Designing a minibinder for the MGS-like domain of carbamoyl phosphate synthase

The starting design is a 70-residue, three-helix minibinder set against the MGS-like domain of the carbamoyl phosphate synthase large chain from Renibacterium salmoninarum. All structures and outcomes here are computed predictions, and experiments might show something different.

Target sequence: NALPTEGKVFVSVANRDKRAVIMAVKLLADLGFEIVSTGGTADVLRRNGIQSSTVRKVAEGTSAEGEGTITDLIIAGEIDMVFNTPSGGEARGDGYEIRAAAISIGIPCITTVAEFNVAVLAIEAMRSFEWNVTSLQEHAEALLEAAANV

Starting design: MEDLKELLENLDEAKELVKKDYEKGEISESTYKFLSKFLDILKEMKEENFINKAKYVEKIKKEIEEYKKQ

Modelled complex:
Amino acid sequence: NALPTEGKVFVSVANRDKRAVIMAVKLLADLGFEIVSTGGTADVLRRNGIQSSTVRKVAEGTSAEGEGTITDLIIAGEIDMVFNTPSGGEARGDGYEIRAAAISIGIPCITTVAEFNVAVLAIEAMRSFEWNVTSLQEHAEALLEAAANV
Amino acid sequence: MEDLKELLENLDEAKELVKKDYEKGEISESTYKFLSKFLDILKEMKEENFINKAKYVEKIKKEIEEYKKQ
């Protein structure tokens, strides 16, 4: 359940959170993480210059060509961290299955923008002990500012 | 404007949310402890207006080393 320093991060967030996560996801992408997302989250990331691959939602099931859903990727060990905020008062199908899969495999599952911002800052610190306090402060302030502007 | 009080309140909120994810089993105890201590250090840095930067770099490095051992 350790925070990853490289790999793939699944990001799927409620509409109210989509703008707030742009800065944090961009920091992850700049650190070299591959971003995996679904539907509307992928659209927002792309419009903001962030490359992401698209994965099938749980409800869509496996494609005829054998493409799995996000849960299949998690269980196969292809996802290193999940960032998923609940929508509509506890998303009851997909969100629960995604979080349950993450727990079963032992990868971190982060559920709020505030936590995601902290996790991203911590990951940055883990990648480079040559960062300085000023850089960390600047990124923390930028993330807090982005979260406040939803 | 965005002042010290508002920033500190956001850090306290994040710490509580990290605790809640740990209680749900969504992050490990080691990750919870690490993020909680990381947040404490960020708060101290902010409260001292980043005087003694080397001290805080060393504190964070120590916490990262402990986290990686787990």
């Amino acid at each position: 359940n350790a925070l990853p320093t490289e790999g793939k991060v699944f990001v799927s967030v409620a509409n109210r959170d989509k703008r707030a996560v742009i800065m944090a996801v961009k920091l992850l992408a700049d650190l070299g993480f591959e971003i995996v997302s679904t539907g509307g989250t992928a659209d927002v990331l792309r419009r903001n210059g962030i490359q992401s691959s698209t994965v099938r939602k749980v409800a869509e099931g496996t494609s005829a060509e054998g493409e799995g859903t996000i849960t299949d990727l998690i269980i196969a060990g292809e996802i290193d961290m999940v960032f998923n905020t609940p929508s509509g008062g506890e998303a009851r199908g997909d969100g629960y299955e995604i979080r349950a899969a993450a727990i079963s495999i032992g990868i971190p599952c982060i559920t709020t923008v505030a936590e995601f911002n902290v996790a991203v800052l911590a990951i940055e610190a883990m990648r480079s002990f040559e960062w300085n306090v000023t850089s960390l402060q600047e990124h923390a302030e930028a993330l807090l500012e982005a979260a406040a502007n939803v | 404007m965005e002042d010290l009080k508002e920033l500190l309140e956001n850090l306290d909120e994040a710490k509580e949310l990290v605790k809640k994810d740990y209680e749900k089993g969504e992050i490990s105890e080691s990750t919870y402890k690490f993020l909680s201590k990381f947040l404490d250090i960020l708060k101290e840095m902010k409260e001292e207006n980043f005087i003694n930067k080397a001290k805080y770099v060393e504190k964070i490095k120590k916490e990262i080393e402990e986290y990686k051992k787990q």

The binder's first helix lies along target Thr111, Thr112, Ala114 and Glu115, and the following loop runs beside target Pro108 and Cys109. The second helix covers a nonpolar patch that includes target Leu3, Val118, Leu121 and Ala122, while the third reaches target Met126, Phe129 and residues beyond. Each candidate is made from and compared with the baseline, the best design so far.

Q: In the binder's loop, Glu26 forms a salt bridge with target Arg99, touches Ile103 and Cys109, and shares a backbone hydrogen bond with Cys109. What does Glu26Asn do?

A: Predicted affinity rises, and this candidate becomes the baseline. Asn26 keeps the backbone bond and the contact with Cys109 but lets go of Arg99 and Ile103. A neutral residue may suit this spot, though the contacts alone do not explain the gain.

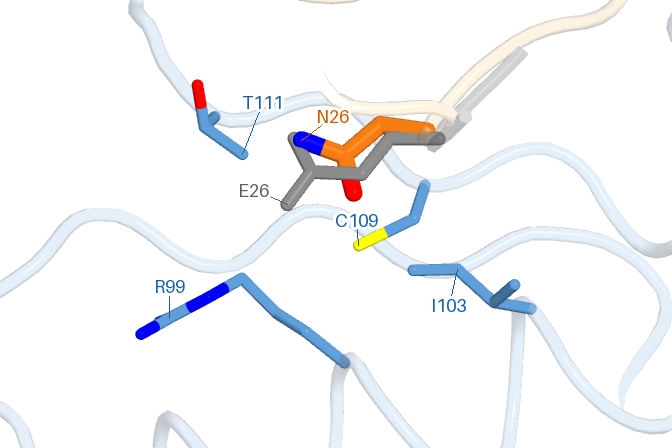
Glu26Asn, with the old side chain in gray, the new one in orange, and target Arg99, Ile103, Cys109 and Thr111 in blue. Here and below, any dashes link polar atoms that lie close in one sampled model; the discussion ignores those that don't recur across predictions.

Q: Asp21, in the binder's first helix, hydrogen-bonds to the backbone and side chain of target Thr111 and sits against the similarly charged Glu115. How does Asp21Lys fare?

A: It is heavily disfavored by the calculation, and Asp21 stays. No reliable binding arrangement emerges. Lysine's side chain cannot accept hydrogen bonds from Thr111, which probably outweighs any attraction to Glu115.

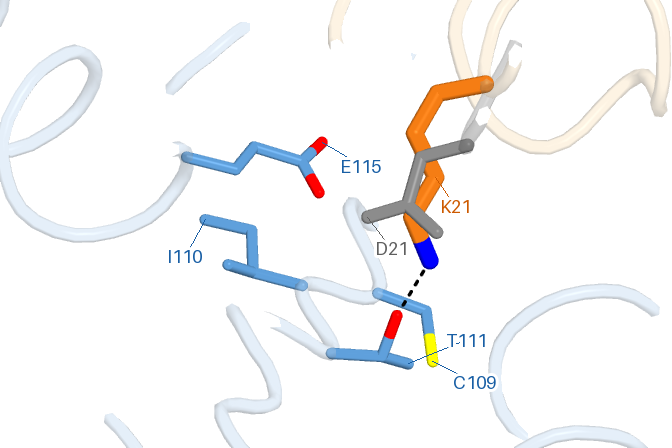
Asp21Lys beside target Cys109, Ile110, Thr111 and Glu115.

Q: Lys53, in the binder's third helix, rests on target Val133 and hydrogen-bonds to Thr134. What follows from Lys53Tyr?

A: Predicted affinity is about the same, so the baseline stands. The tyrosine meets target Leu136 and Gln137 instead, apparently an even trade.

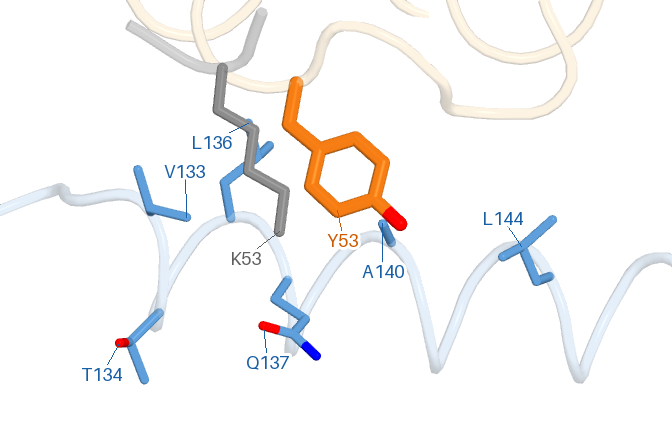
Lys53Tyr with target Val133, Thr134, Leu136 and Gln137.

Q: What if that lysine, beside target Val133 and Thr134, undergoes Lys53Gln?

A: The predicted effect is neutral, and the substitution is not kept. Glutamine still touches Val133 but lacks the bond to Thr134, suggesting that this bond contributes little.

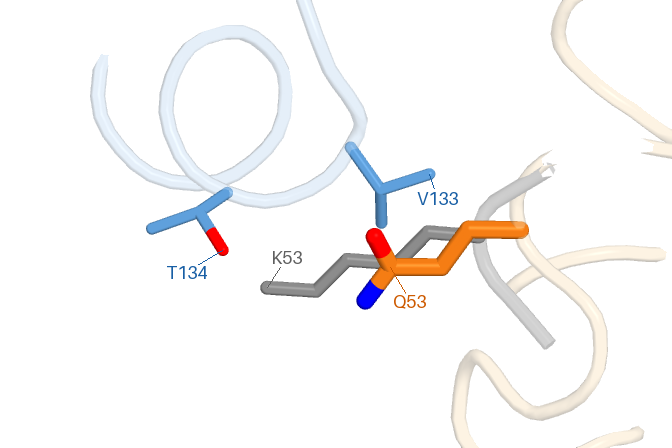
Lys53Gln near target Val133 and Thr134.

Q: Binder Asn10 has no lasting target contact, Asp21 bonds to target Thr111, and Lys53 meets target Val133 and Thr134. How do Asn10Gln, Asp21Ser and Lys53Leu act together?

A: The candidate underperforms badly in silico and is dropped. It cannot be placed on the target with confidence. Losing the aspartate's hydrogen bonds is a plausible cause, but the substitutions are not tested separately.

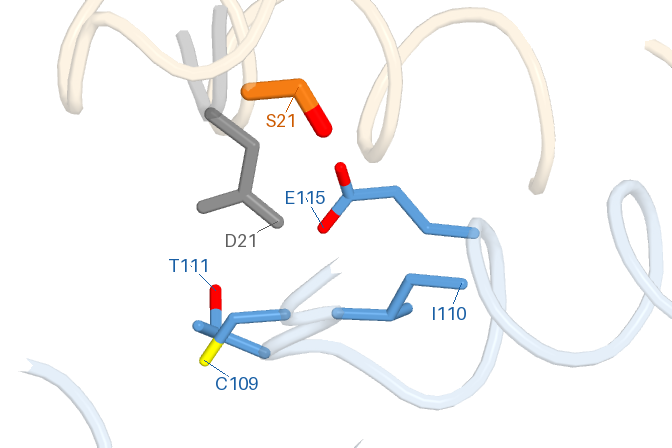
Asp21Ser, with the variant laid onto the earlier design's pose, near target Thr111 and Glu115.

Q: What does Asp21Thr alone do at the binder position facing target Thr111 and Glu115?

A: Predicted affinity falls steeply, so the baseline keeps Asp21. The binder's placement is again uncertain. A short hydroxyl side chain seems unable to reproduce the carboxylate's bonds to Thr111, even though it removes the like charge next to Glu115.

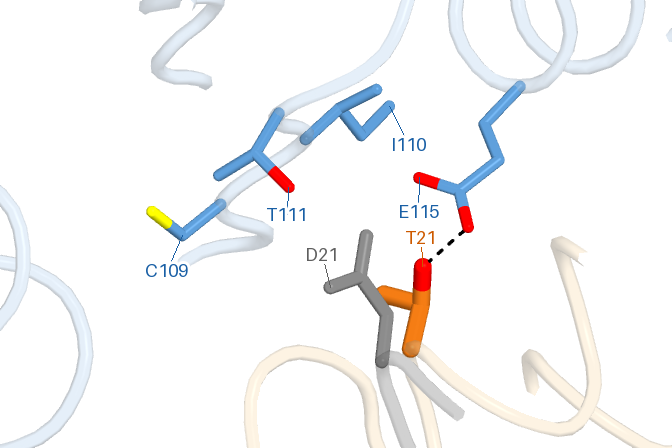
Asp21Thr alongside target Cys109, Ile110, Thr111 and Glu115.

Q: Leu17, in the binder's first helix, lies against target Thr112 and Glu115. What is the effect of Leu17Asp?

A: The modelled interaction gets stronger, and Asp17 is carried forward. It stays against Thr112 and now hydrogen-bonds to it, so a polar partner probably suits this threonine better. Elsewhere, binder Glu13, Asn26 and Phe38 pick up contacts with target Ala114, Arg99 and Val118, respectively.

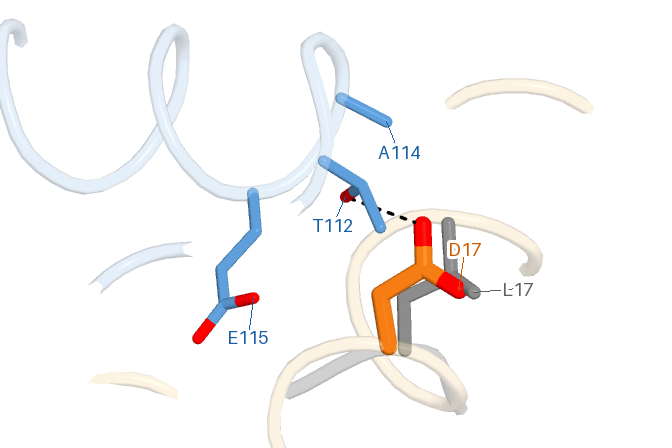
Leu17Asp with target Thr112, Ala114 and Glu115.

Q: Binder Glu2 has no regular partner, Ala14 touches target Ala114, and Ile64 rests on target Ala125 and Met126. What comes of Glu2Asn, Ala14Ile and Ile64Met?

A: The predicted effect is negative, and none is kept. Asn2 remains free, Met64 has the same partners, and Ile14 adds target Val118. Binder Leu7 moves to target Asn117 and Val118, both it and binder Leu11 leave target Leu144, and binder Glu13 leaves target Ala114. Extra bulk at position 14 may nudge the first helix, but its role is not isolated.

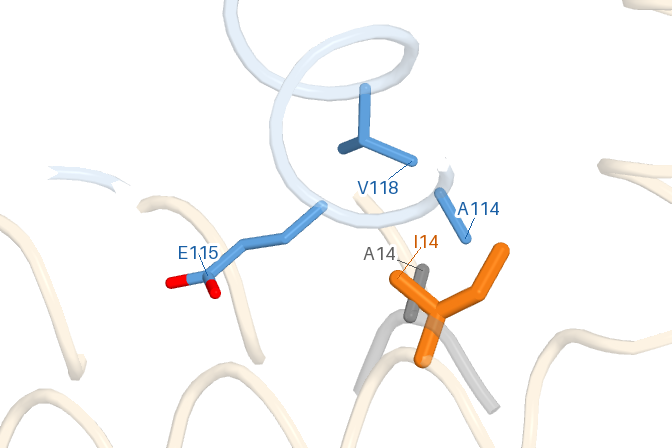
Ala14Ile beside target Ala114, Glu115 and Val118.

Q: Binder Asp21 bonds to target Thr111, while in the second helix Leu35 touches target Leu3 and Phe38 covers target Val118, Leu121, Ala122 and Ala125. What happens with Asp21Ser, Leu35Tyr and Phe38Val?

A: The modelled interaction gets much weaker, leaving the baseline as it is. No dependable pose is found. Replacing Asp21 could be enough, although a smaller residue at 38 or a larger, more polar one at 35 may also hurt.

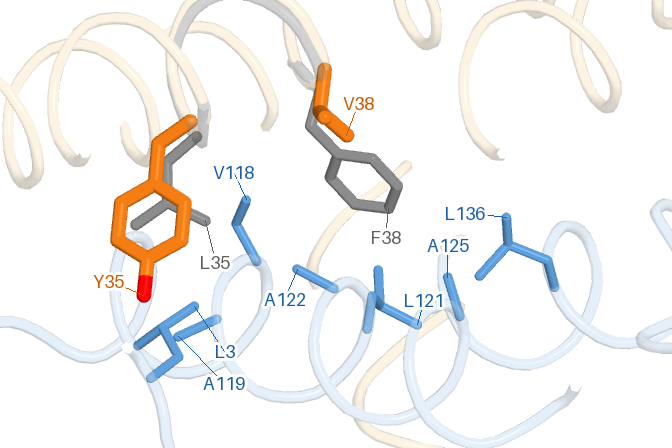
Leu35Tyr and Phe38Val, with the variant laid onto the earlier design's pose, near target Leu3, Val118, Leu121, Ala122 and Ala125.

Q: Asp3, at the start of the binder's first helix, makes no consistent contact with the target. How does Asp3Leu compare?

A: It is favored by the calculation and joins the baseline. The leucine nestles among target Ala24, Asn117, Val120 and Leu121, probably burying a largely nonpolar surface ill suited to aspartate. The pose also shifts. Binder Met1, Leu4 and Lys5 reach target His139, Leu121 and Leu143, respectively, while binder Leu7 and Leu11 leave target Leu144 and binder Lys46 loses its salt bridge to target Glu141.

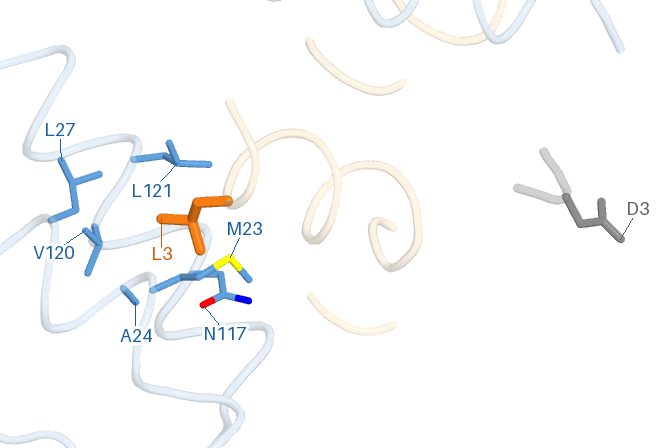
Asp3Leu, with the old binder laid onto the new pose, among target Ala24, Asn117, Val120 and Leu121.

Q: Binder Glu2 grazes target Met23, Glu13 touches target Ala114, and Val57 meets target Val133 and Leu136. What do Glu2Ser, Glu13Leu and Val57Leu do?

A: This candidate outperforms the baseline in silico, and all three substitutions are kept. Ser2 brushes target Met23 and Ala146, Leu13 stays on Ala114, and Leu57 now meets target Ala140. Binder Met1 and Lys5 lose their recent contacts. Leucine may be a good nonpolar match for each alanine, but no single substitution can take the credit.

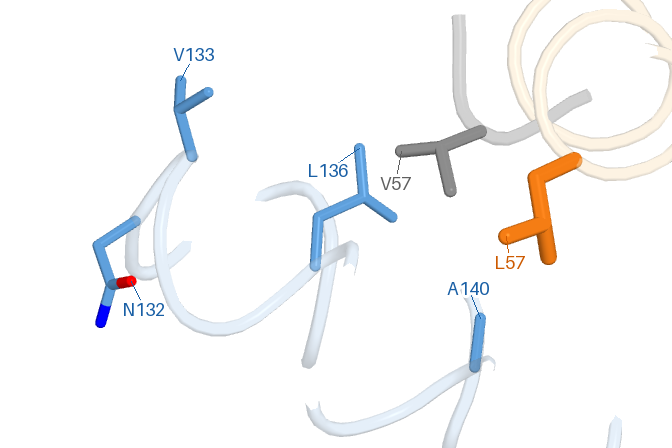
Val57Leu with target Asn132, Val133, Leu136 and Ala140.

Q: Phe34, in the binder's second helix, sits among target Leu3, Ala122 and Met126. What about Phe34His?

A: Predicted affinity falls sharply, and Phe34 is retained. The histidine holds no stable contact with the target. Its smaller, more polar ring is likely a poor fit for this hydrophobic patch.

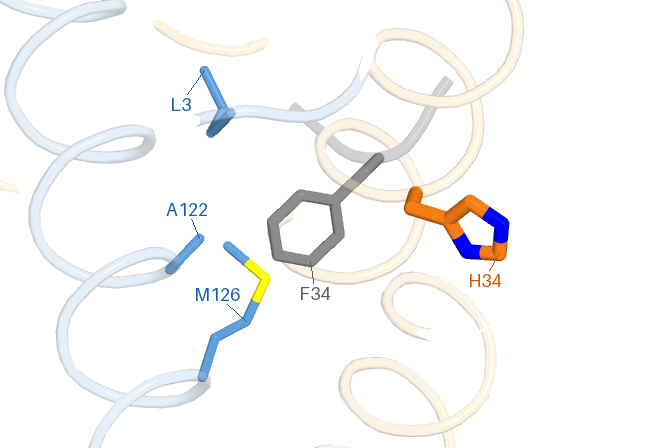
Phe34His near target Leu3, Ala122 and Met126.

Q: Binder Leu7 now lies on target Val118 and Leu121. What does Leu7Tyr bring?

A: The predicted effect is strongly negative, so Leu7 stays. Tyrosine finds no steady partner, and binder Leu3 loses target Ala24, Asn117 and Val120. The long ring may not fit here, prying this end of the helix away.

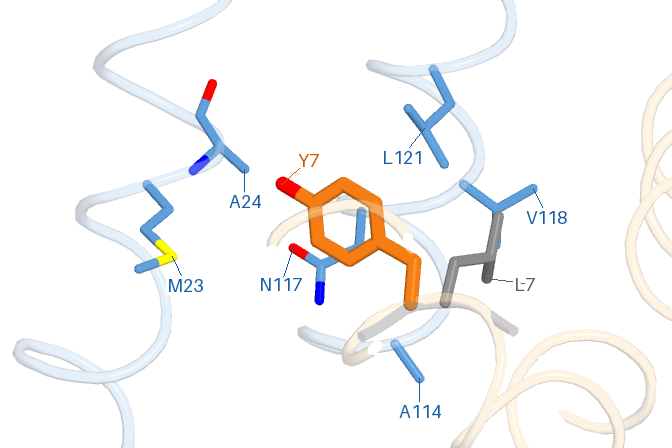
Leu7Tyr with target Ala24, Asn117, Val118 and Leu121.

Q: Binder Asn26 pairs with target Cys109, Ile27 touches target Pro108, and Ile60 only just reaches target Phe129. How do Asn26Tyr, Ile27Leu and Ile60Met fare?

A: The modelled interaction is essentially unchanged, and the baseline remains. Tyr26 keeps the backbone bond, hydrogen-bonds to target Arg99 and spreads over target Ile103 and Thr111. Leu27 stays on Pro108, and Met60 settles against Phe129. The added contacts bring no net gain, for reasons they do not reveal.

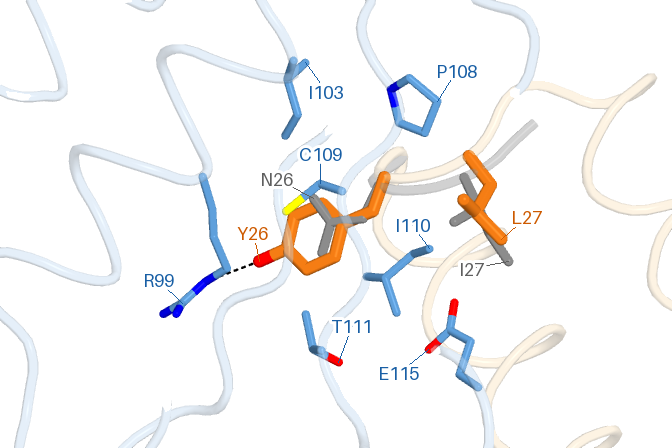
Asn26Tyr and Ile27Leu beside target Arg99, Ile103, Pro108, Cys109 and Thr111.

Q: Binder Asn26 adjoins target Cys109, Thr31 bonds to the backbone of target Asn1 and touches target Leu3, and Lys61 lies on target Phe129. What results from Asn26Phe, Thr31Leu and Lys61Tyr?

A: The candidate roughly ties in silico and is set aside. Phe26 keeps the backbone bond and adds target Arg99, Ile103 and Thr111. Leu31 trades its hydrogen bond for contact with target Pro108, and Tyr61 adds bonds to target Ser128 and Asn132. However, binder Phe34 and Leu35 lose target Leu3, and Leu35 also loses target Val118, so gains and losses may cancel.

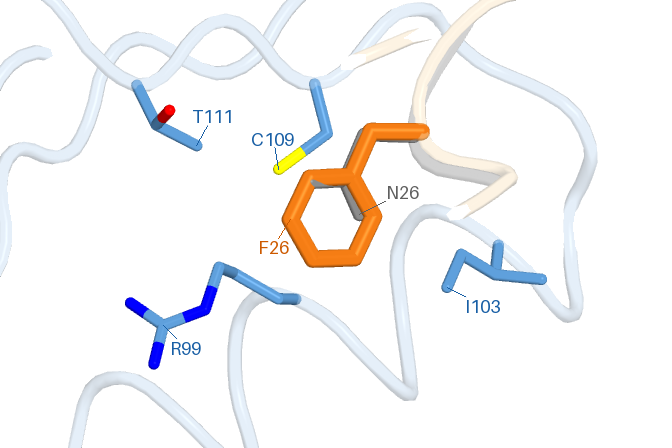
Asn26Phe with target Arg99, Ile103, Cys109 and Thr111.

Q: Ser28, in the binder's loop, rests against target Asn1. What does Ser28Gly do?

A: Predicted affinity holds about level, and Ser28 stays. Glycine only skims Asn1, which suggests that this contact matters little.

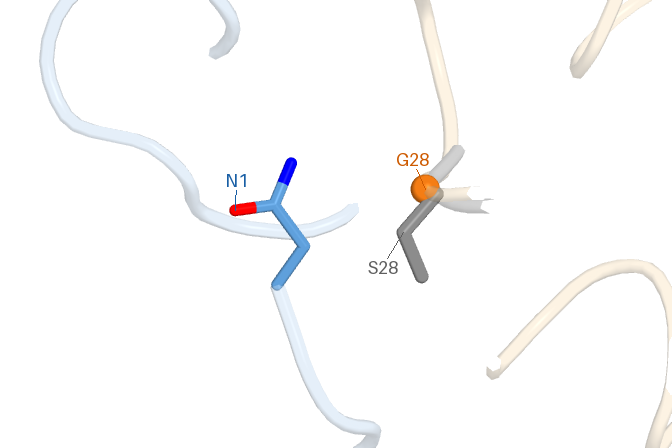
Ser28Gly next to target Asn1.

The best design overall carries Glu2Ser, Asp3Leu, Glu13Leu, Leu17Asp, Glu26Asn and Val57Leu. It far outperforms the start in silico, and its interface is predicted with confidence.

Final design: MSLLKELLENLDLAKEDVKKDYEKGNISESTYKFLSKFLDILKEMKEENFINKAKYLEKIKKEIEEYKKQ

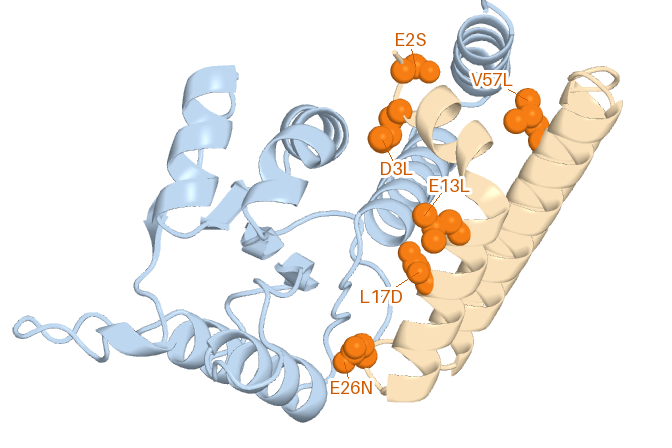
The whole final complex, with the target in pale blue, the binder in pale orange and the side chains that differ from the start as orange spheres.

Q: What does this target want from a binder?

A: The predictions favor hydrogen-bond acceptors along the target's threonine loop, with binder Asp21 at Thr111 and Asp17 at Thr112. On the nonpolar face they favor hydrophobic side chains that fit: binder Leu3 by target Ala24 and Val120, Leu7 on target Val118 and Leu121, and Phe34 among target Leu3, Ala122 and Met126. Binder Phe38 also covers this face, and Leu13 and Leu57 meet target alanines, though none of these is tested alone.

At binder position 26, the backbone bond to target Cys109 persists throughout. Asparagine is favored over glutamate there, and aromatic rings are tolerated alongside other substitutions. Binder positions 28 and 53 appear permissive. The predictions argue against replacing Asp21 despite its like-charged neighbor, putting a polar ring at 34 or a bulky tyrosine at 7, and assuming that more contacts make a better design.